# Mutating a nanobody against a TPD1-like protein

A tryptophan in one of the target's loops is the landmark of this site, its broad indole ring met by both framework and CDR side chains of the nanobody. The target is TPD1 protein homolog 1-like from Myrtoideae, possibly a single domain of it. Every structure here is a prediction, and every judgment of binding is drawn from those predictions, with no measurement behind it.

Target sequence: MAVFSHRRLVLHGSSSECTNRDISISQSRDSSSSGIPQFIVQIVNTCAAPRCSPSGIHLHCGWFASARVVNPRRFKRLSYDDCLVNGGEALNPSQIVRFTYSNSFMYPLVFKYAKFC

Starting nanobody: QVQLVESGGGLVQAGGSLRLSCAASGRTSSIIIEGWFRQAPGKEREFVAAIDVSSGSTYYADSVKGRFTISRDNAKNTVYLQMNSLKPEDTAVYYCAALALLLNSYGQPIDLIYWGQGTQVTVSS

In silico complex, binder last:
């Protein structure tokens, strides 16, 4: 019993390490737009480990395309289904990457890979 | 400024094959990715396959991987979708699409997706 609890704590005690589950991606449609839909994206590091921030964060982004400019330091399509977050720089726990894109539909944006510690 | 014309759709028995074609005309030099989407009645348009024009790299939805092959004839500005081992669930309107990289009046990159008219594919059991 205690050994299982200790192993469970060690597994959850990877709090000194960030994992892909600590990269929260959310987006919502801006209901105030009347033209081409706009979508607000927020990418947040929710990791509790303050010494280890993920960098080189890439997302699956399909055919990502935006009819409005998206700041490439925040989010940039590198190729089909490969998009770079934060210019590849580390995303600190208090840091939010936020941007808006325009398209007729919402792109599924899903974690692909990153460098964790 | 880019027009996409699909052909090759039709009715086919399950397990059969079809080859779709999409001829691009106009300012085709701006196209960086070409591909196919499909839309079944009452469903959202979904990705099927794509090809990067410059590298030739190909990409497929999981539901079609191993059965469908995308290819491009650069000289003809034509992309093809070879569909083998067709299933009733492949029944849909298939749309050719092209992603073009353009510059706005400030010289900043924006994207535009061109769509074809669609071609019906019906797979009977």
């Amino acid at each position: 019993m205690a050994v299982f609890s200790h192993r469970r704590l060690v597994l959850h005690g990877s709090s000194s390490e960030c994992t892909n589950r600590d990269i929260s991606i959310s987006q919502s449609r801006d209901s105030s737009s009347s033209g081409i839909p706009q979508f607000i994206v927020q990418i947040v590091n929710t990791c509790a480990a303050p010494r280890c921030s993920p960098s080189g964060i890439h997302l699956h982004c399909g055919w990502f395309a935006s009819a409005r400019v998206v700041n490439p330091r925040r989010f940039k399509r590198l190729s089909y289904d490969d998009c770079l977050v934060n210019g590849g720089e580390a995303l600190n726990p208090s840091q939010i990457v936020r941007f808006t894109y325009s398209n007729s539909f919402m792109y599924p944006l899903v974690f692909k890979y990153a460098k964790f510690c | 400024q880019v027009q996409l014309v699909e052909s090759g759709g039709g009715l086919v028995q399950a397990g059969g094959s079809l080859r779709l074609s999409c001829a691009a005309s106009g300012r085709t030099s701006s196209i960086i990715i070409e591909g196919w989407f499909r839309q079944a009645p009452g469903k959202e348009r979904e990705f099927v396959a794509a090809i990067d024009v410059s590298s030739g790299s190909t990409y497929y939805a999981d539901s079609v991987k191993g059965r469908f092959t995308i290819s491009r004839d650069n000289a003809k500005n034509t992309v093809y979708l070879q569909m083998n081992s067709l299933k009733p669930e492949d029944t849909a309107v298939y749309y050719c699409a092209a992603l073009a990289l353009l510059l706005n009046s400030y010289g900043q990159p924006i994207d535009l997706i061109y769509w074809g008219q669609g071609t019906q594919v019906t797979v009977s059991s």

Numbering runs sequentially along each chain, without an antibody scheme. The tryptophan is target Trp63, in a loop that continues through Phe64, Ala65, Ser66, Ala67, Arg68 and Val69. Nearby strands supply Arg77 and Tyr80. The nanobody starts with Ile33 (CDR1), Phe37 and Phe47 (framework), Ala50 (CDR2), and Ala97 and Leu99 (CDR3) around Trp63, while later CDR3 residues follow the target loop.

All mutations are in the nanobody. Each variant is made from, and compared with, the parent, meaning the best design so far.

## Glutamate at 99, proline at 110

Glutamate in place of Leu99, with proline in place of Ile110, ranks far worse. In the parent, these CDR3 residues cover target Trp63 and Ala65, and Ala67 through Val69, respectively. The variant has no reliable pose. Burying a charge or stiffening the loop could each be responsible.

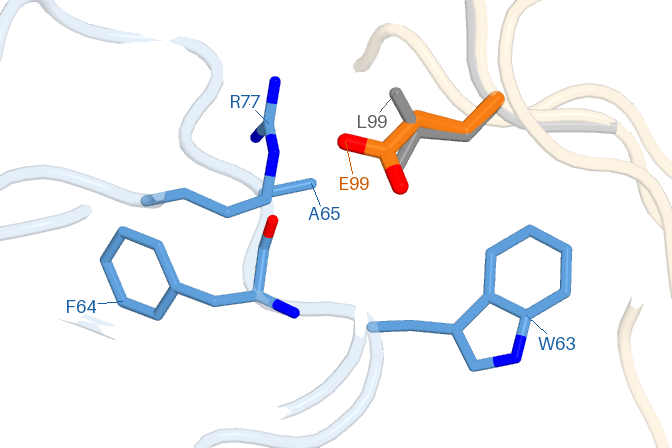
Glu99 and Pro110 overlaid on the parent's pose near target Trp63 and Ala65, with old side chains gray, new ones orange and target residues blue. Dashes in these pictures mark polar contacts in a single prediction; the discussion ignores those that don't recur across predictions.

## Glutamine at 111

With glutamine in place of Asp111, predicted binding is much stronger. The CDR3 aspartate forms a salt bridge with target Arg77. Glutamine hydrogen-bonds to that arginine instead, keeping the main-chain bond to Ser66 and the packing on Ala65 but dropping another bond to the Ser66 backbone. Nanobody Ile33 now reaches Arg77, and Leu112 reaches Ala67. A longer, neutral side chain may fit with less cost for shedding water. This becomes the parent.

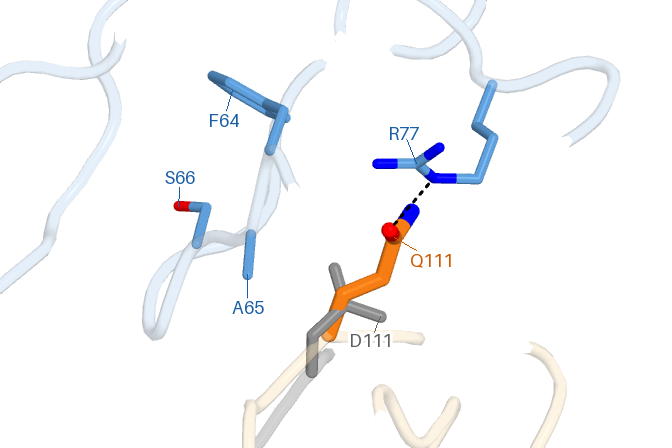
Glutamine in place of Asp111, with target Ala65, Ser66 and Arg77.

## Leucine at 33, serine at 99

The calculation strongly disfavors leucine in place of Ile33 combined with serine in place of Leu99. The parent's Ile33 touches target Trp63, Arg77 and Tyr80, and Leu99 rests on Trp63. No convincing complex emerges. Serine may leave the indole poorly covered, though its effect is not isolated.

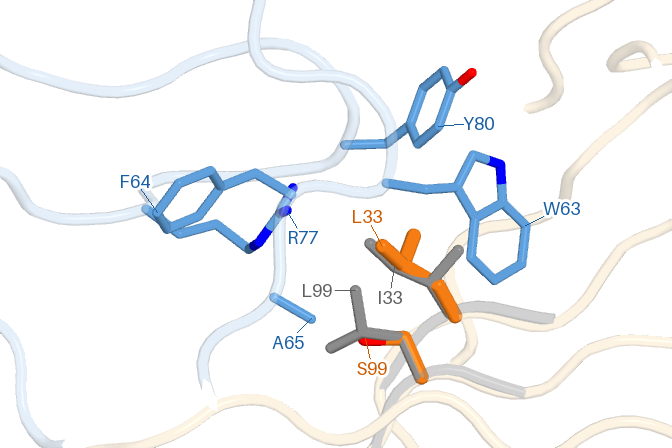
Leu33 and Ser99 overlaid on the parent's pose beside target Trp63, Arg77 and Tyr80.

## Leucine at 33, serine at 98

Leucine in place of Ile33, now with serine in place of Ala98, also ranks far worse. Leu33 keeps target Trp63 and Tyr80 but misses Arg77, and Ser98 loses the alanine's marginal contact with Trp63. Nanobody Ala50 leaves Tyr80, while Leu99 gains Ala65. These modest shifts do not readily explain so large a drop.

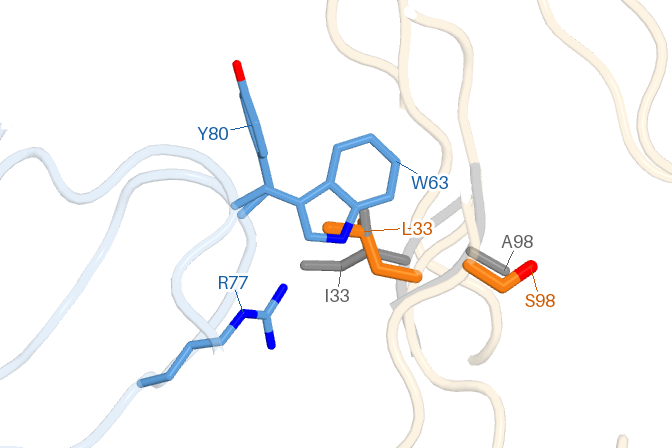
Leu33 and Ser98 with target Trp63, Arg77 and Tyr80.

## Alanine at 33, threonine at 113

Alanine in place of Ile33, together with threonine in place of Ile113, is predicted to bind more tightly. Both side chains give up contacts: Ala33 retains only target Tyr80, and Thr113 in CDR3 keeps Trp63 but releases Ala65. Around them, nanobody Asp52 gains Tyr80, Tyr59 gains Asp81, Gln111 moves from Ala65 to Phe64, and Phe47 leaves Tyr80. Less bulk may let the surfaces settle differently. Both mutations carry forward, with neither separately credited.

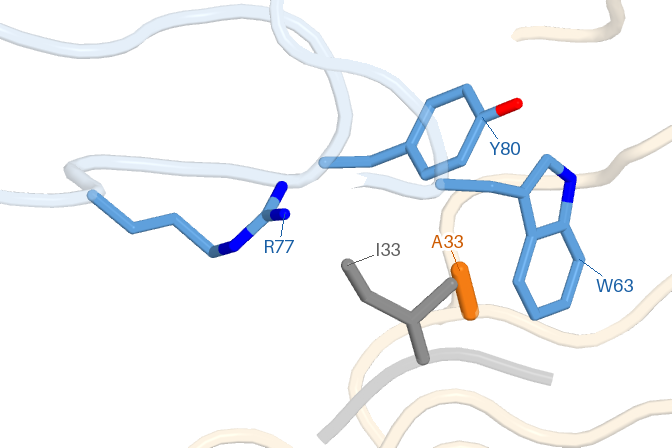
Alanine in place of Ile33, with target Trp63, Arg77 and Tyr80.

## Aspartate at 99, tyrosine at 112

Predicted binding is much weaker with aspartate in place of Leu99 and tyrosine in place of Leu112. The leucines lie against target Trp63 and Ala67, respectively, and without them the pose is uncertain. Charge beside the indole and bulk beside the alanine are both plausible liabilities.

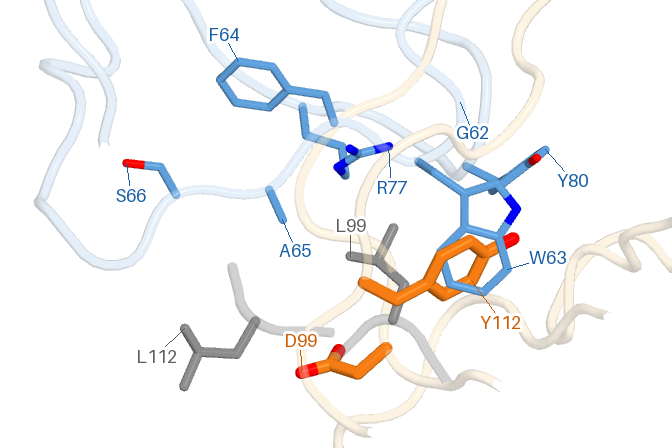
Asp99 and Tyr112 overlaid on the parent's pose near target Trp63, Ala65 and Ser66.

## Arginine at 35, threonine at 97

Arginine in place of Gly35 plus threonine in place of Ala97 is heavily disfavored by the calculation. Arg35, in CDR1, lies against target Trp63, which the glycine only grazes, but Thr97 loses the alanine's contact with that ring and the nanobody docks differently. The added bulk probably crowds the original arrangement.

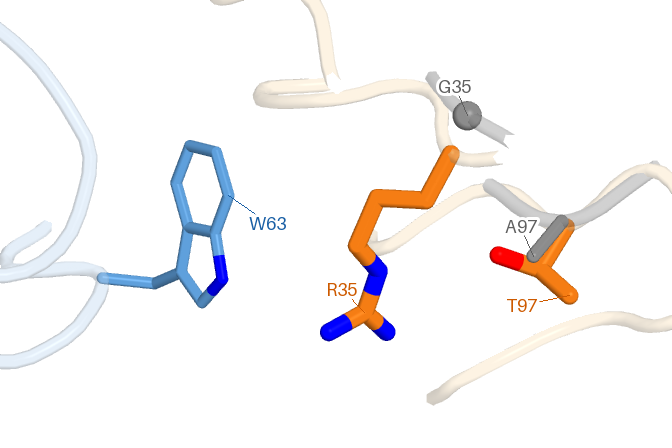
Arg35 and Thr97 at target Trp63, with the parent laid onto the variant's pose.

## Tyrosine at 112

On its own, tyrosine in place of Leu112 ranks far worse. The leucine's packing on target Ala67 gives way to an unresolved pose. This mutation is therefore sufficient for a large loss, perhaps because a rigid phenol cannot fit against the loop as leucine does.

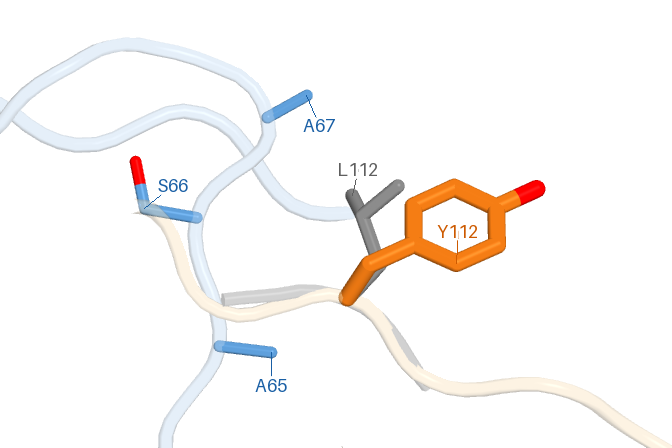
Tyr112 overlaid on the parent's pose beside target Ala65, Ser66 and Ala67.

## Phenylalanine at 99, isoleucine at 112

A variant with phenylalanine in place of Leu99 and isoleucine in place of Leu112 is predicted to bind much more weakly. The side chains that faced target Trp63 and Ala67 remain hydrophobic, yet no dependable pose is found. Shape apparently matters at one or both positions.

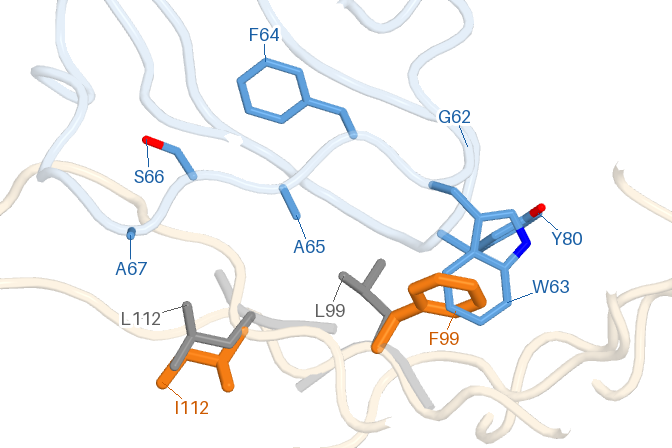
Phe99 and Ile112 overlaid on the parent's pose near target Trp63 and Ala67.

## Asparagine at 52

Asparagine in place of Asp52 makes predicted binding far weaker. The CDR2 aspartate sits against target Tyr80, and the variant cannot be placed with confidence. The mutation preserves size while removing charge, but the parent shows no salt bridge to the target here, so the contacts leave the loss unexplained.

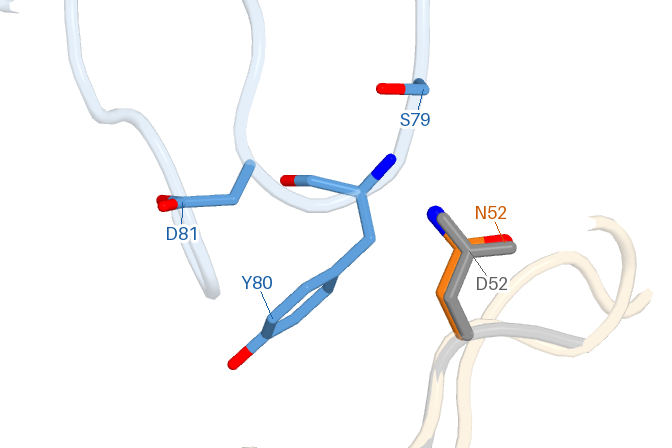
Asn52 overlaid on the parent's pose with target Ser79, Tyr80 and Asp81.

## Arginine at 53, aspartate at 104

The calculation favors arginine in place of Val53 with aspartate in place of Asn104. Position 53 in CDR2 has no persistent target contact either way, and position 104 in CDR3 still only brushes target Val69. Elsewhere, nanobody Thr113 gains a hydrogen bond to Trp63, Leu99 reaches Tyr80 and framework Trp115 meets Phe105, while Phe47 leaves Trp63. The benefit seems indirect and cannot be assigned to either mutation. Both enter the new parent.

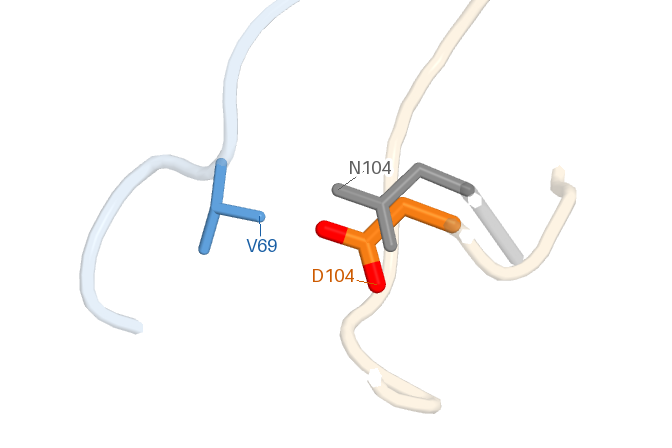
Aspartate in place of Asn104, with target Val69.

## Threonine at 111, lysine at 112

Threonine in place of Gln111, paired with lysine in place of Leu112, ranks worse. Thr111 keeps the main-chain bond to target Ser66, adds another bond to that backbone and touches Ala65, but loses Phe64 and Arg77, presumably for lack of reach. Lys112 lets go of Ala67, which nanobody Ile110 picks up, and Trp115 loses Phe105. Preserving the backbone pairing appears not to be enough.

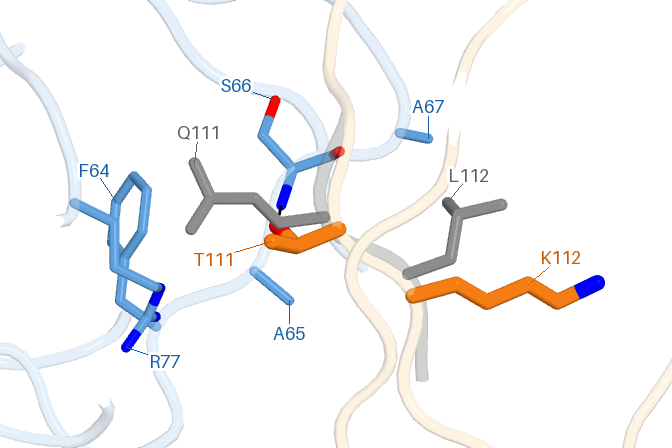
Thr111 and Lys112 with target Phe64, Ser66, Ala67 and Arg77.

## Methionine at 97, lysine at 111

With methionine in place of Ala97 and lysine in place of Gln111, predicted binding falls sharply and no trustworthy pose remains. Methionine adds length where alanine already touches target Trp63. Lysine brings a positive charge to the position that hydrogen-bonds to Arg77, where repulsion is plausible.

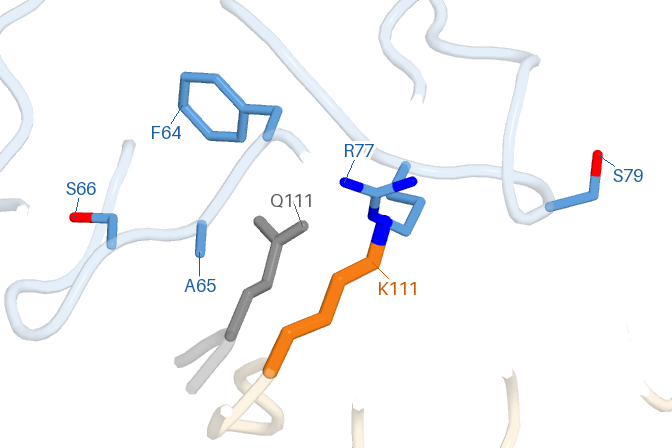
Lys111 overlaid on the parent's pose near target Phe64, Ser66 and Arg77.

## Leucine at 50, valine at 109

Leucine in place of Ala50 and valine in place of Pro109 together rank far worse, leaving the docking uncertain. Ala50 touches both target Trp63 and Tyr80, so leucine may not have room. Pro109 hardly contacts Val69, but could help shape CDR3.

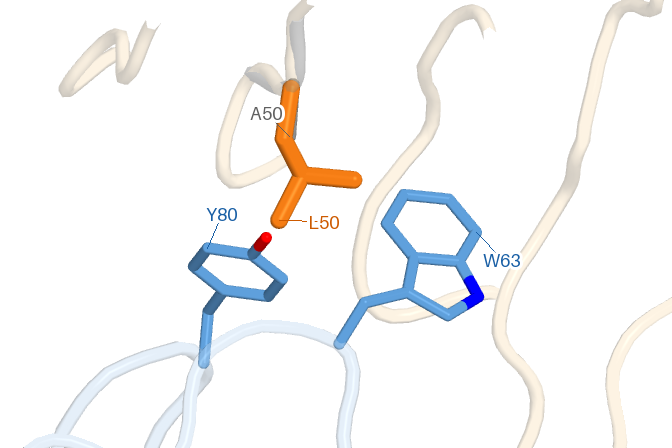
Leu50 overlaid on the parent's pose with target Trp63 and Tyr80.

## Tyrosine at 99

Tyrosine in place of Leu99 is strongly disfavored by the calculation. The leucine spans target Trp63 and Tyr80, whereas the variant yields no credible complex. Since every earlier replacement here also accompanies a large loss, whether charged, small or aromatic, the likely requirement is leucine's particular nonpolar shape.

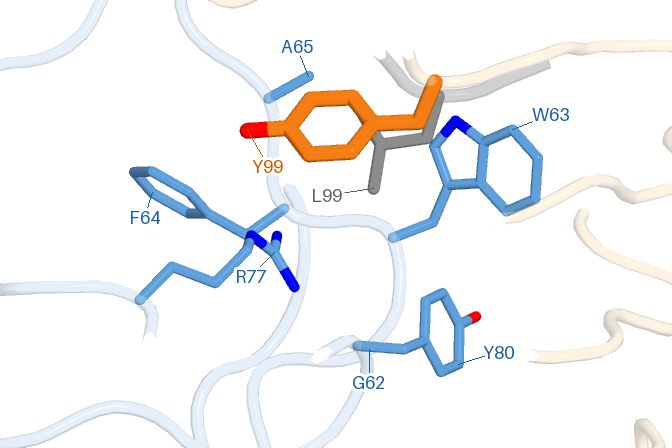
Tyr99 overlaid on the parent's pose near target Trp63 and Tyr80.

## Methionine at 97

Methionine in place of Ala97, this time alone, is predicted to bind far more weakly, again without a settled pose. The earlier loss thus need not involve Lys111. As with threonine here, the simplest reading is that little more than a methyl group fits against target Trp63.

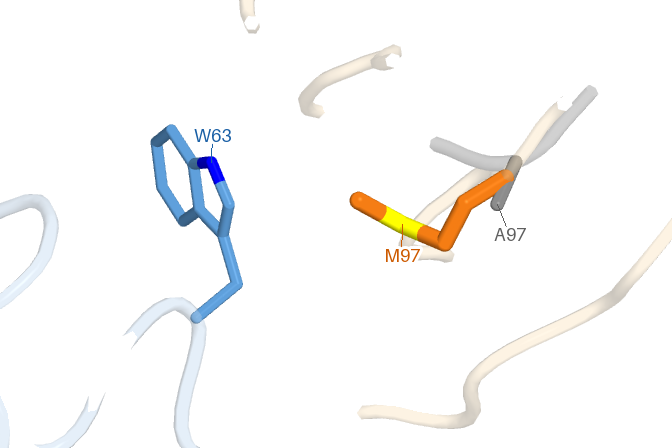
Methionine in place of Ala97, with target Trp63.

## Phenylalanine at 33, asparagine at 98

Predicted binding is far weaker for phenylalanine in place of Ala33 with asparagine in place of Ala98. The parent's alanines touch target Tyr80 and skim Trp63, respectively; the variant has no well-defined pose. Either enlargement could crowd the rings or disturb the nanobody's own packing.

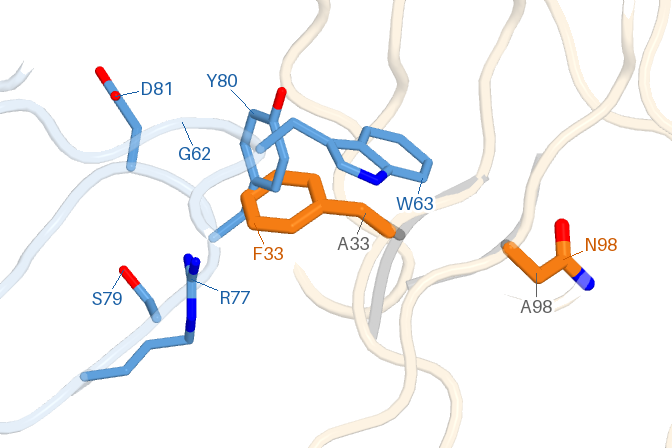
Phe33 and Asn98 overlaid on the parent's pose near target Trp63 and Tyr80.

## Glycine at 99, valine at 112

Glycine in place of Leu99, alongside valine in place of Leu112, ranks far worse and gives no reliable docking. Glycine removes the side chain that covers target Trp63 and Tyr80, and valine shortens the one reaching Ala67. Lost packing and a more flexible CDR3 may both contribute.

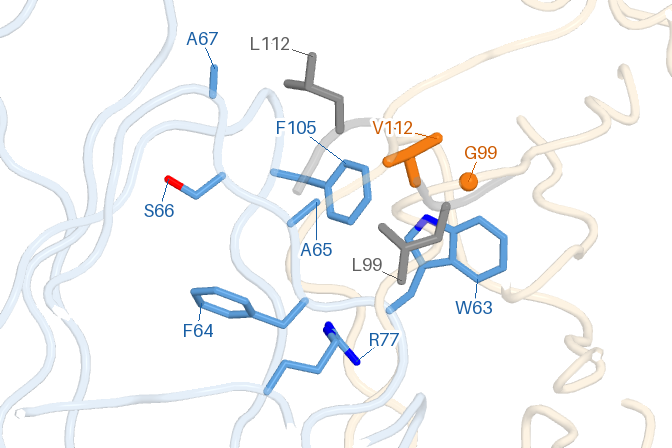
Gly99 and Val112 overlaid on the parent's pose near target Trp63 and Ala67.

## The resulting design and what the target wants

The best design carries Ala33, Arg53, Asp104, Gln111 and Thr113. It ranks far better than the starting nanobody, and its interface is predicted with confidence.

Final nanobody: QVQLVESGGGLVQAGGSLRLSCAASGRTSSIIAEGWFRQAPGKEREFVAAIDRSSGSTYYADSVKGRFTISRDNAKNTVYLQMNSLKPEDTAVYYCAALALLLDSYGQPIQLTYWGQGTQVTVSS

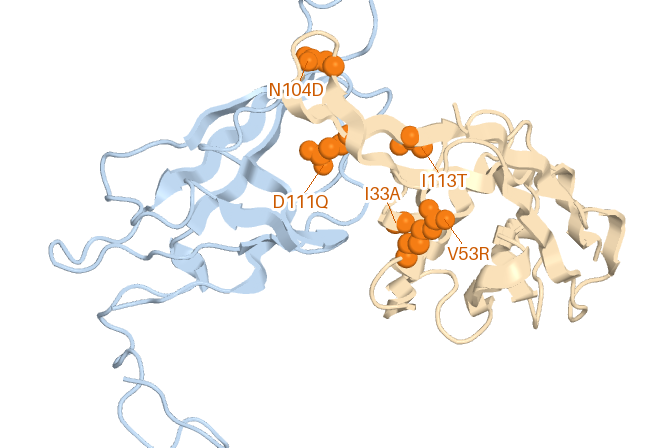
The whole final complex, with the target pale blue, the nanobody pale orange and side chains that differ from the start as orange spheres.

The predictions favor a close, mostly nonpolar fit around target Trp63 and Tyr80. On the nanobody, that means small residues at 33, 50 and 97, leucine at 99 spanning both rings, and Phe37 against the indole. Thr113 adds a hydrogen bond to Trp63, while Asp52 and Tyr59 flank Tyr80. Phe37 and Trp115 also cover target Phe105.

Along the target loop, they favor glutamine at nanobody position 111, pairing with the Ser66 backbone while its neutral side chain reaches Arg77. Leu112 covers target Ala67, and Gln108 and Ile110 meet Val69. Arg53 and Asp104 are favored as a pair, despite having little direct contact.

The clearest things to avoid, each disfavored on its own, are methionine at 97, tyrosine at 99 or 112, and asparagine at 52. The paired mutations argue more tentatively against charge or lost volume at 99 and against added bulk at 33, 35, 50 and 98. Around this tryptophan, the predictions favor matching shape over adding size.